# A nanobody against a Myxococcales thioredoxin family protein

The surface covered by this nanobody lies on a thioredoxin family protein from a Myxococcales bacterium, where a helical region runs beside a β-strand and the loop leading into it. The effects described here are probable but untested, since structures and outcomes alike are computed.

Target sequence: MRVTMVKKRLLSGEECPKCIEATAFLDGKGVLGRIDEVVWFDERTPGGGPGGALAEAHGMTRAPFFLVDRQGRVEAFDSVMRVYKLL

Starting nanobody: EVQLVESGGGLVRAGGSLRLSCAASLRPDLRASATVGWFRQDPGKEREFVAAIRWWNGRTSYPDSVKGRFTISKDNARNAVYLQMNNLKPEDTAVYYCAVKNGFSLRPEGYDYWGQGTQVTVSS

Co-folded model of the target and the binder:
């Protein structure tokens, strides 16, 4: 199982507060190390950059979201609570 | 832009110590979600994982070959990562590389950014 977390960078240059909260939640639960890769949706980049491409491909409209790859099958989650149950 | 510059390599006798430094010029967003690792490589061999530290919470990982002898640490104020190498053996002779990945896993895979390396030579 491979887990990608997509985070958002705001126009201000700051990390999205919900992304910070989700990271702290996973850390507090002792499962932060289960996040293999972080990809950024950057509001300052047209289309959001690499994170924007992932958001479009998976129909995601909010950050953070998570992509869980199980044996080549990718499922998207926009809830840290739902992804936590798999970690 | 990400820049990684290693220093502190050199020649040391077996049983000696060295401290390697990695000056990590990371963007703040990359740093907060980054894991920094040390790897080493002998000529003609595959690169070997040596240590990792997760920037977010300072958690570390080591392979058995260096556990108890090597310590990775970070200095937030200096944006630096260190590898303290004690009780060095001739087998530790290699070029040592600092590397960074954007993710929280301490496993050896997925490193995207690499320094140019620093030579460590341990004589008998």
């Amino acid at each position: 199982m491979r887990v990608t977390m997509v985070k958002k960078r705001l126009l201000s240059g700051e990390e999205c507060p919900k992304c910070i909260e989700a990271t702290a939640f996973l850390d507090g639960k002792g499962v932060l190390g289960r996040i293999d890769e972080v990809v950024w949706f950057d509001e300052r980049t047209p289309g959001g950059g690499p994170g924007g491409a992932l958001a479009e491909a998976h129909g995601m409209t909010r950050a953070p979201f998570f992509l869980v790859d199980r044996q080549g099958r990718v499922e998207a989650f926009d809830s840290v609570m739902r992804v936590y149950k798999l970690l | 832009e990400v820049q990684l510059v290693e220093s502190g390599g050199g020649l040391v006798r077996a049983g000696g110590s060295l401290r390697l430094s990695c000056a990590a010029s990371l963007r703040p967003d990359l740093r907060a979600s980054a894991t920094v690792g040390w790897f080493r490589q002998d000529p003609g061999k595959e690169r070997e994982f040596v240590a990792a530290i997760r920037w977010w919470n300072g958690r570390t990982s080591y392979p058995d070959s260096v556990k108890g002898r090597f310590t990775i640490s970070k200095d937030n104020a200096r944006n630096a990562v260190y590898l303290q190498m004690n009780n060095l053996k001739p087998e530790d002779t290699a070029v040592y590389y600092c590397a960074v990945k954007n993710g929280f896993s301490l496993r050896p895979e997925g490193y995207d950014y690499w320094g140019q390396g620093t030579q460590v030579t341990v004589s008998s």

Numbering is sequential along each chain, rather than by an antibody scheme. Initially, CDR1 residues D29 and S33 rest on target W40 and V38, respectively. In CDR2, W56 covers target T23, A24 and L32, and both W56 and N57 hydrogen-bond to target D27. CDR3 follows the target from I35 to V38. Every mutation is in the nanobody, and each mutant is built from and compared with the incumbent, the best design so far.

## 1. G103→R

G103→R is predicted to be strongly deleterious. This CDR3 glycine only grazes target I35, D36, E37 and V38, and the mutant has no reliable binding pose. Arginine might complement the nearby acids, but there is probably too little room for it.

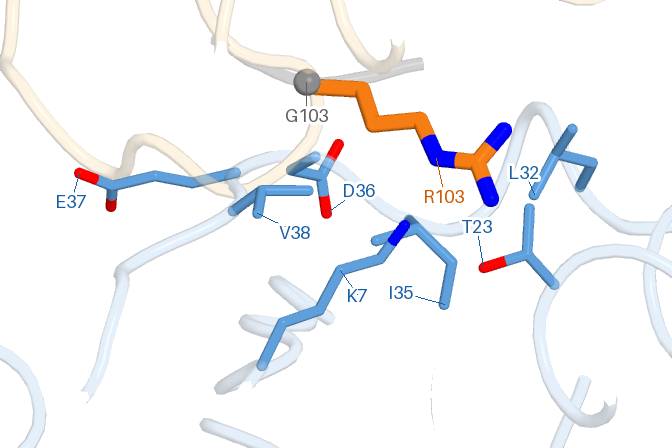
G103→R overlaid on the incumbent's pose near target I35, D36, E37 and V38, with the old side chain gray, the new one orange and target residues blue. In every panel, a dashed line is a polar contact in that particular model; the description keeps to bonds found in a majority of the models.

## 2. F104→L

F104→L is predicted to impair binding severely. In CDR3, F104 lies against target T23, L32, I35 and V38, and its backbone hydrogen-bonds to that of I35. With leucine, no dependable complex emerges, suggesting that a smaller, branched hydrophobe cannot fill this largely nonpolar patch.

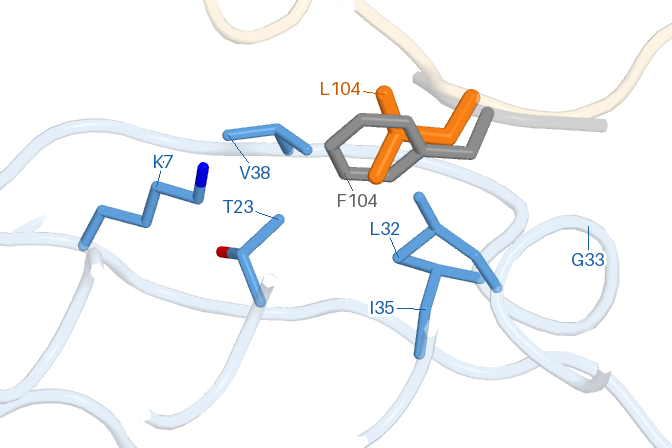
F104→L with target T23, L32, I35 and V38.

## 3. N102→L

For N102→L, the prediction is strongly deleterious. This CDR3 asparagine rests on target V38 and hydrogen-bonds to its backbone through both main chain and side chain. Leucine is similar in size but lacks the amide, which may be why the mutant cannot be placed with confidence.

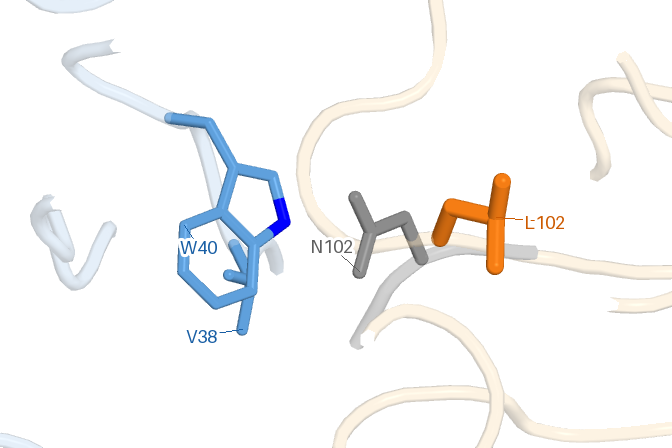
N102→L overlaid on the incumbent's pose beside target V38 and W40.

## 4. S105→D

A large predicted impairment follows S105→D. The CDR3 serine forms a backbone hydrogen bond with target I35, whereas the mutant has no settled pose. Aspartate could in principle keep that bond, so the likelier problem is its charge near target D36.

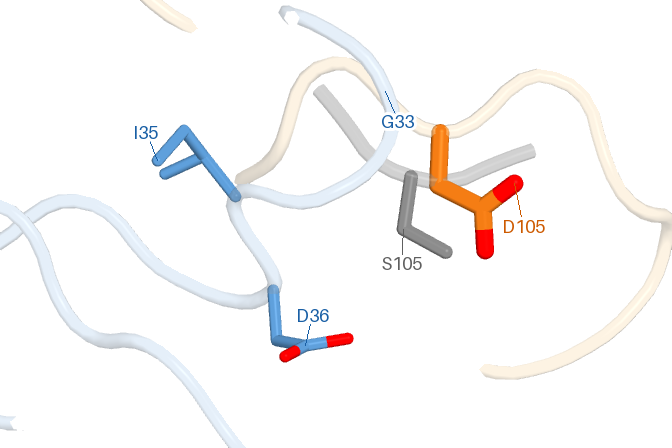
S105→D with target G33, I35 and D36.

## 5. F104→M

F104→M is predicted to be deleterious. Methionine preserves the backbone bond to target I35 and the packing against L32, I35 and V38, but loses T23. Elsewhere, nanobody W56 gains packing against target I20, and N57 against target D27. These gains apparently do not make up for the ring.

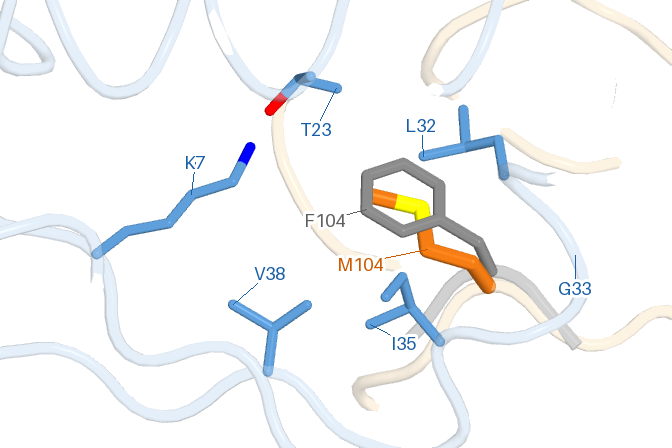
F104→M with target T23, L32, I35 and V38.

## 6. N102→D

Binding is predicted to suffer greatly with N102→D. The asparagine's hydrogen bonds to target V38 give way to an uncertain pose. Aspartate has almost the same shape, but it is charged and its side chain cannot donate a hydrogen bond, so shape alone seems insufficient.

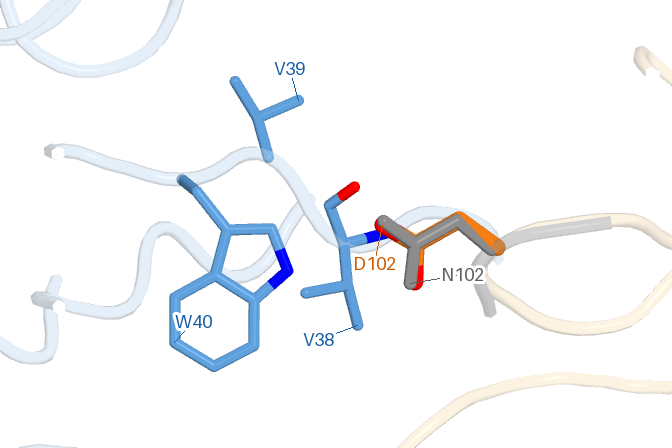
N102→D overlaid on the incumbent's pose beside target V38, V39 and W40.

## 7. R107→Y

R107→Y is predicted to be highly deleterious. This CDR3 arginine has no persistent target contact, so the contacts do not explain the mutant's lack of a reliable pose. Attraction to nearby target D36, or support for the CDR3 conformation, may be lost.

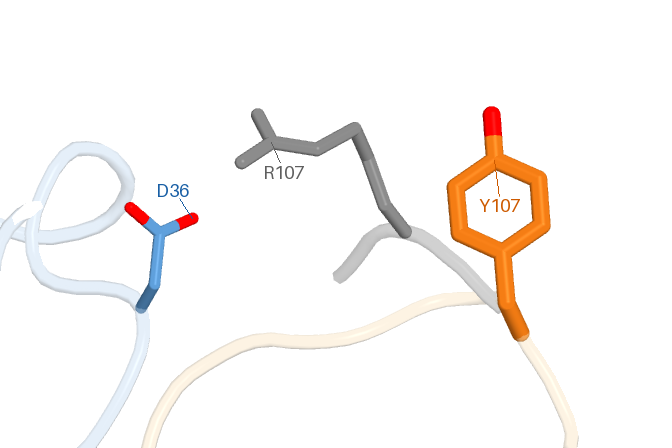
R107→Y overlaid on the incumbent's pose near target D36.

## 8. E109→D

E109→D is predicted to improve binding, and the mutant becomes the incumbent. Neither residue at this CDR3 position makes lasting contact with the target. The mutation keeps the charge and shortens the side chain, so any benefit is presumably indirect, perhaps through loop shape.

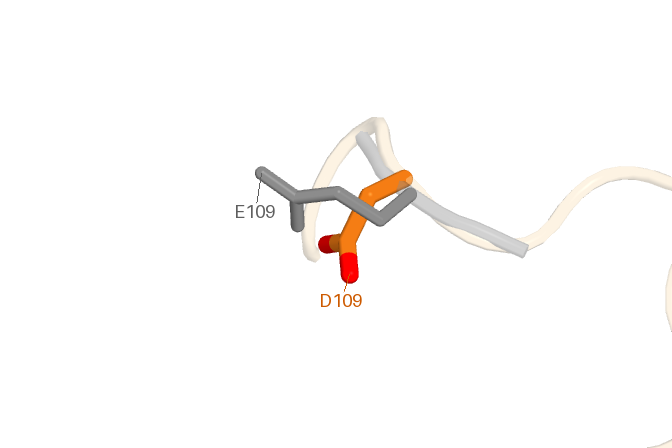
E109→D, with no target residue close enough to be drawn.

## 9. G103→L

G103→L, on the incumbent now carrying D109, is predicted to be very deleterious. Glycine's light contact with target I35 through V38 is replaced by no dependable pose. Charged and nonpolar replacements thus fare alike, suggesting a need for glycine's small size or backbone freedom.

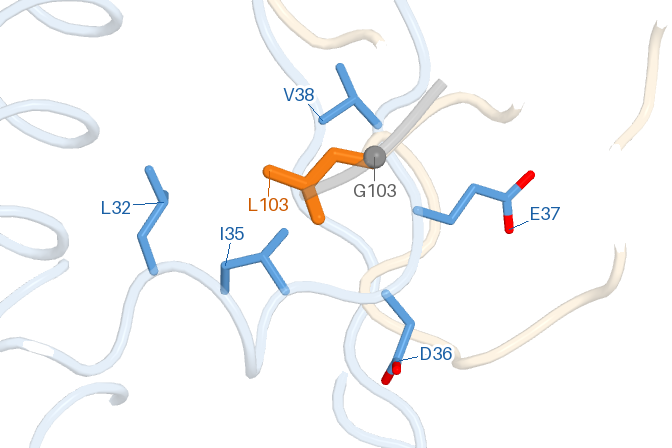
G103→L overlaid on the incumbent's pose near target I35, D36, E37 and V38.

## 10. S33→R

The predicted effect of S33→R is a severe impairment. In the incumbent, this CDR1 serine hydrogen-bonds to target K7 and sits against V38, while the mutant cannot be confidently positioned. Arginine probably crowds the site and brings a positive charge close to the lysine.

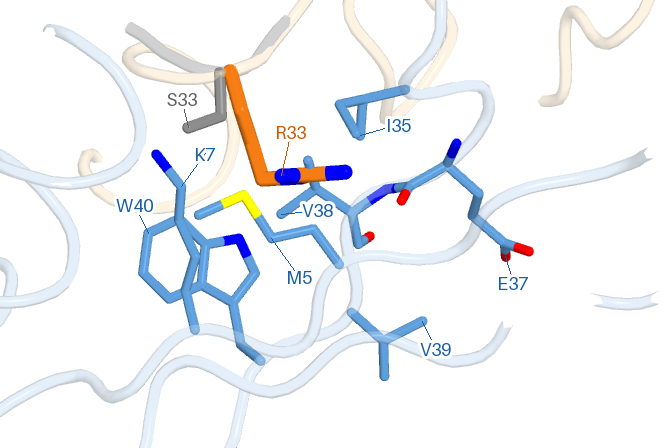
S33→R overlaid on the incumbent's pose near target K7, V38 and W40.

## 11. S105→D

Combined with D109, S105→D is predicted to be strongly deleterious. Here the serine only brushes target G33, I35 and D36, yet aspartate again leaves the pose unresolved. This fits an unfavorable side chain better than the loss of a particular bond.

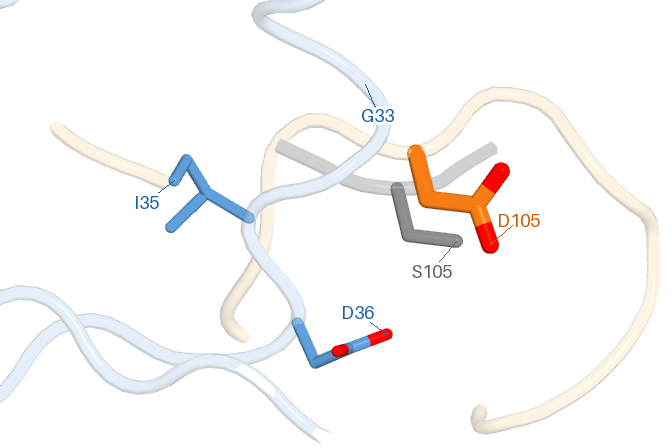
S105→D with target G33, I35 and D36.

## 12. F104→P

F104→P is predicted to impair binding greatly, and no credible pose remains. Proline lacks the aromatic ring that covers target T23, L32, I35 and V38. It also restricts the main chain and has no backbone NH, which could disrupt the hydrogen bond to I35.

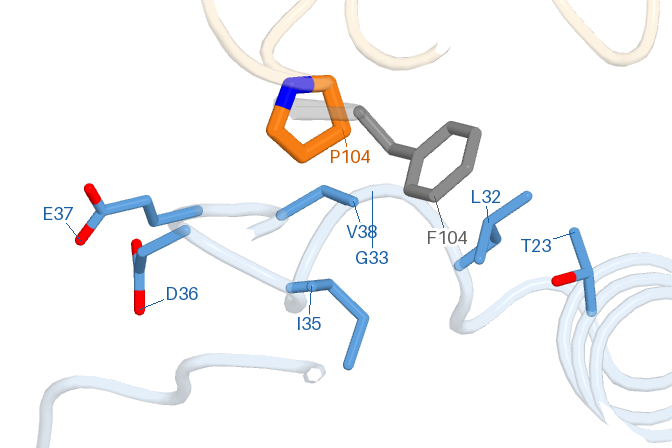
F104→P with target T23, L32, I35 and V38.

## 13. F104→M

In the D109 background, F104→M is predicted to be strongly deleterious. Methionine again retains target L32, I35 and V38 and the backbone bond, but misses T23. This time the pose shifts, and nanobody S33 loses its hydrogen bond to target K7, while W56 loses its packing on target D27. The ring may therefore help position the other loops.

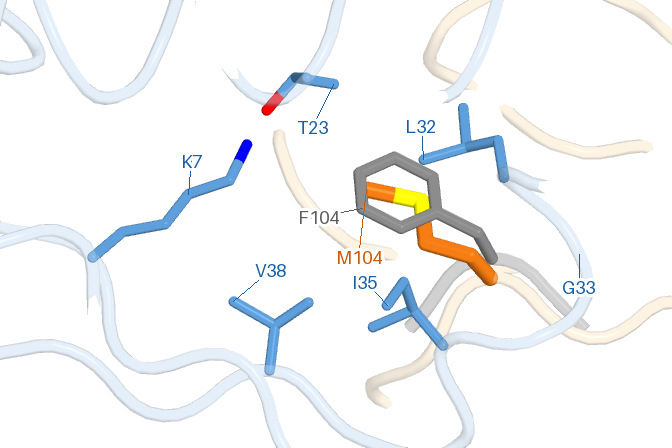
F104→M with target K7, T23, L32, I35 and V38.

## 14. N102→Y

With N102→Y, a large impairment is predicted. The incumbent's asparagine packs against target V38 and pairs with its backbone, whereas the tyrosine mutant has no reliable pose. Nonpolar, acidic and aromatic replacements all suggest that this site needs a compact, neutral, polar residue.

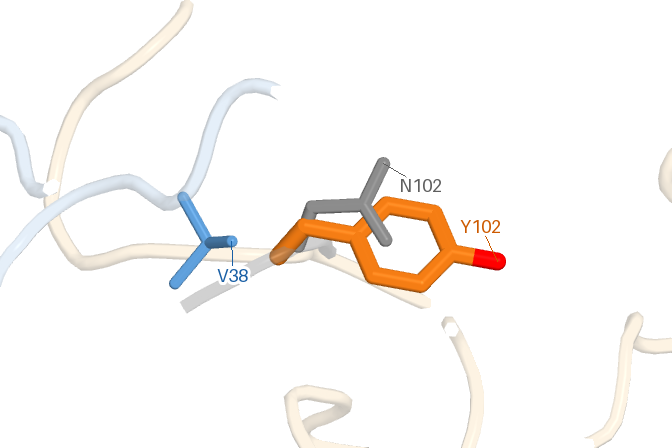
N102→Y overlaid on the incumbent's pose beside target V38.

## 15. A32→S

A32→S is predicted to be beneficial and joins D109 in the incumbent. The CDR1 alanine has no sustained target contact, while serine just reaches target E15. A hydroxyl plausibly suits this acidic neighbor, although so faint a contact does not fully explain the gain.

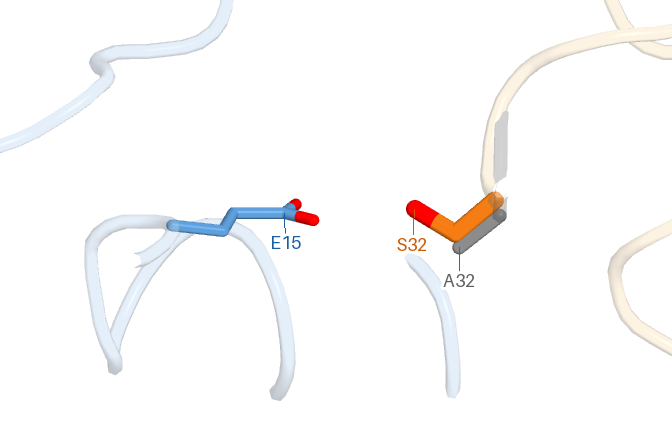
A32→S with target E15.

## 16. F104→Y

F104→Y is predicted to improve binding and is retained. Tyrosine keeps the packing against target T23, L32, I35 and V38 and the backbone bond to I35. Where the incumbent's phenylalanine merely rests against target K7, tyrosine hydrogen-bonds to it. Nanobody S33 gives up its own bond to K7 and instead hydrogen-bonds to and packs against target W40. The gain probably comes from keeping the ring while adding a polar tip.

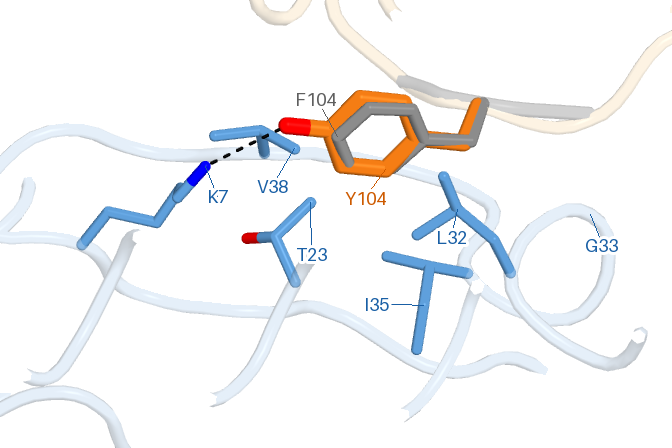
F104→Y with target K7, T23, L32, I35 and V38.

## What the target wants from a binder

The best design carries A32→S + F104→Y + E109→D. It has a confidently modelled interface and is predicted to bind far better than the starting nanobody.

Final nanobody: EVQLVESGGGLVRAGGSLRLSCAASLRPDLRSSATVGWFRQDPGKEREFVAAIRWWNGRTSYPDSVKGRFTISKDNARNAVYLQMNNLKPEDTAVYYCAVKNGYSLRPDGYDYWGQGTQVTVSS

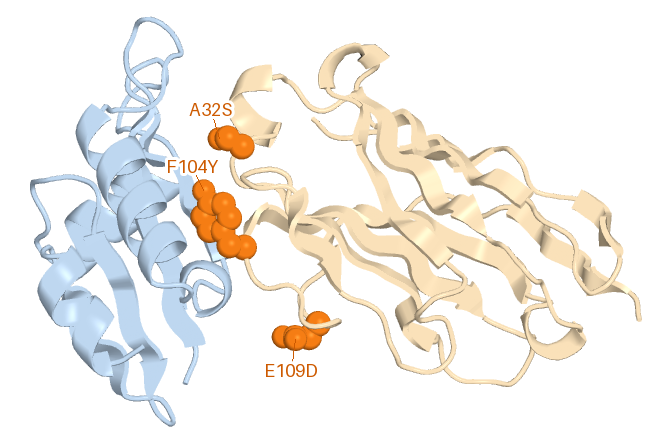
The final complex, with the target pale blue, the nanobody pale orange and the mutated side chains as orange spheres.

The predictions favor a CDR3 that lies close along the target backbone, with N102 bonded to target V38, and Y104 and S105 to target I35. They favor an amide at nanobody position 102, glycine at 103, and an aromatic ring at 104, preferably tyrosine to engage target K7. Serine suits 105, and arginine suits 107, which forms a salt bridge with target D36 in the final design. Aspartate is preferred to glutamate at 109, for unclear reasons.

In CDR1, small polar residues are favored at 32 and 33. Other contacts are untested by mutation: nanobody W56 covers the target helix and, with N57, hydrogen-bonds to target D27, while D29 contacts target R9 and forms a salt bridge with R44. Nanobody R27 also lies near that arginine, a possible source of repulsion.

The predictions disfavor bulk at nanobody positions 33 and 103, aspartate at 102 or 105, and loss of the amide at 102, the ring at 104 or the arginine at 107.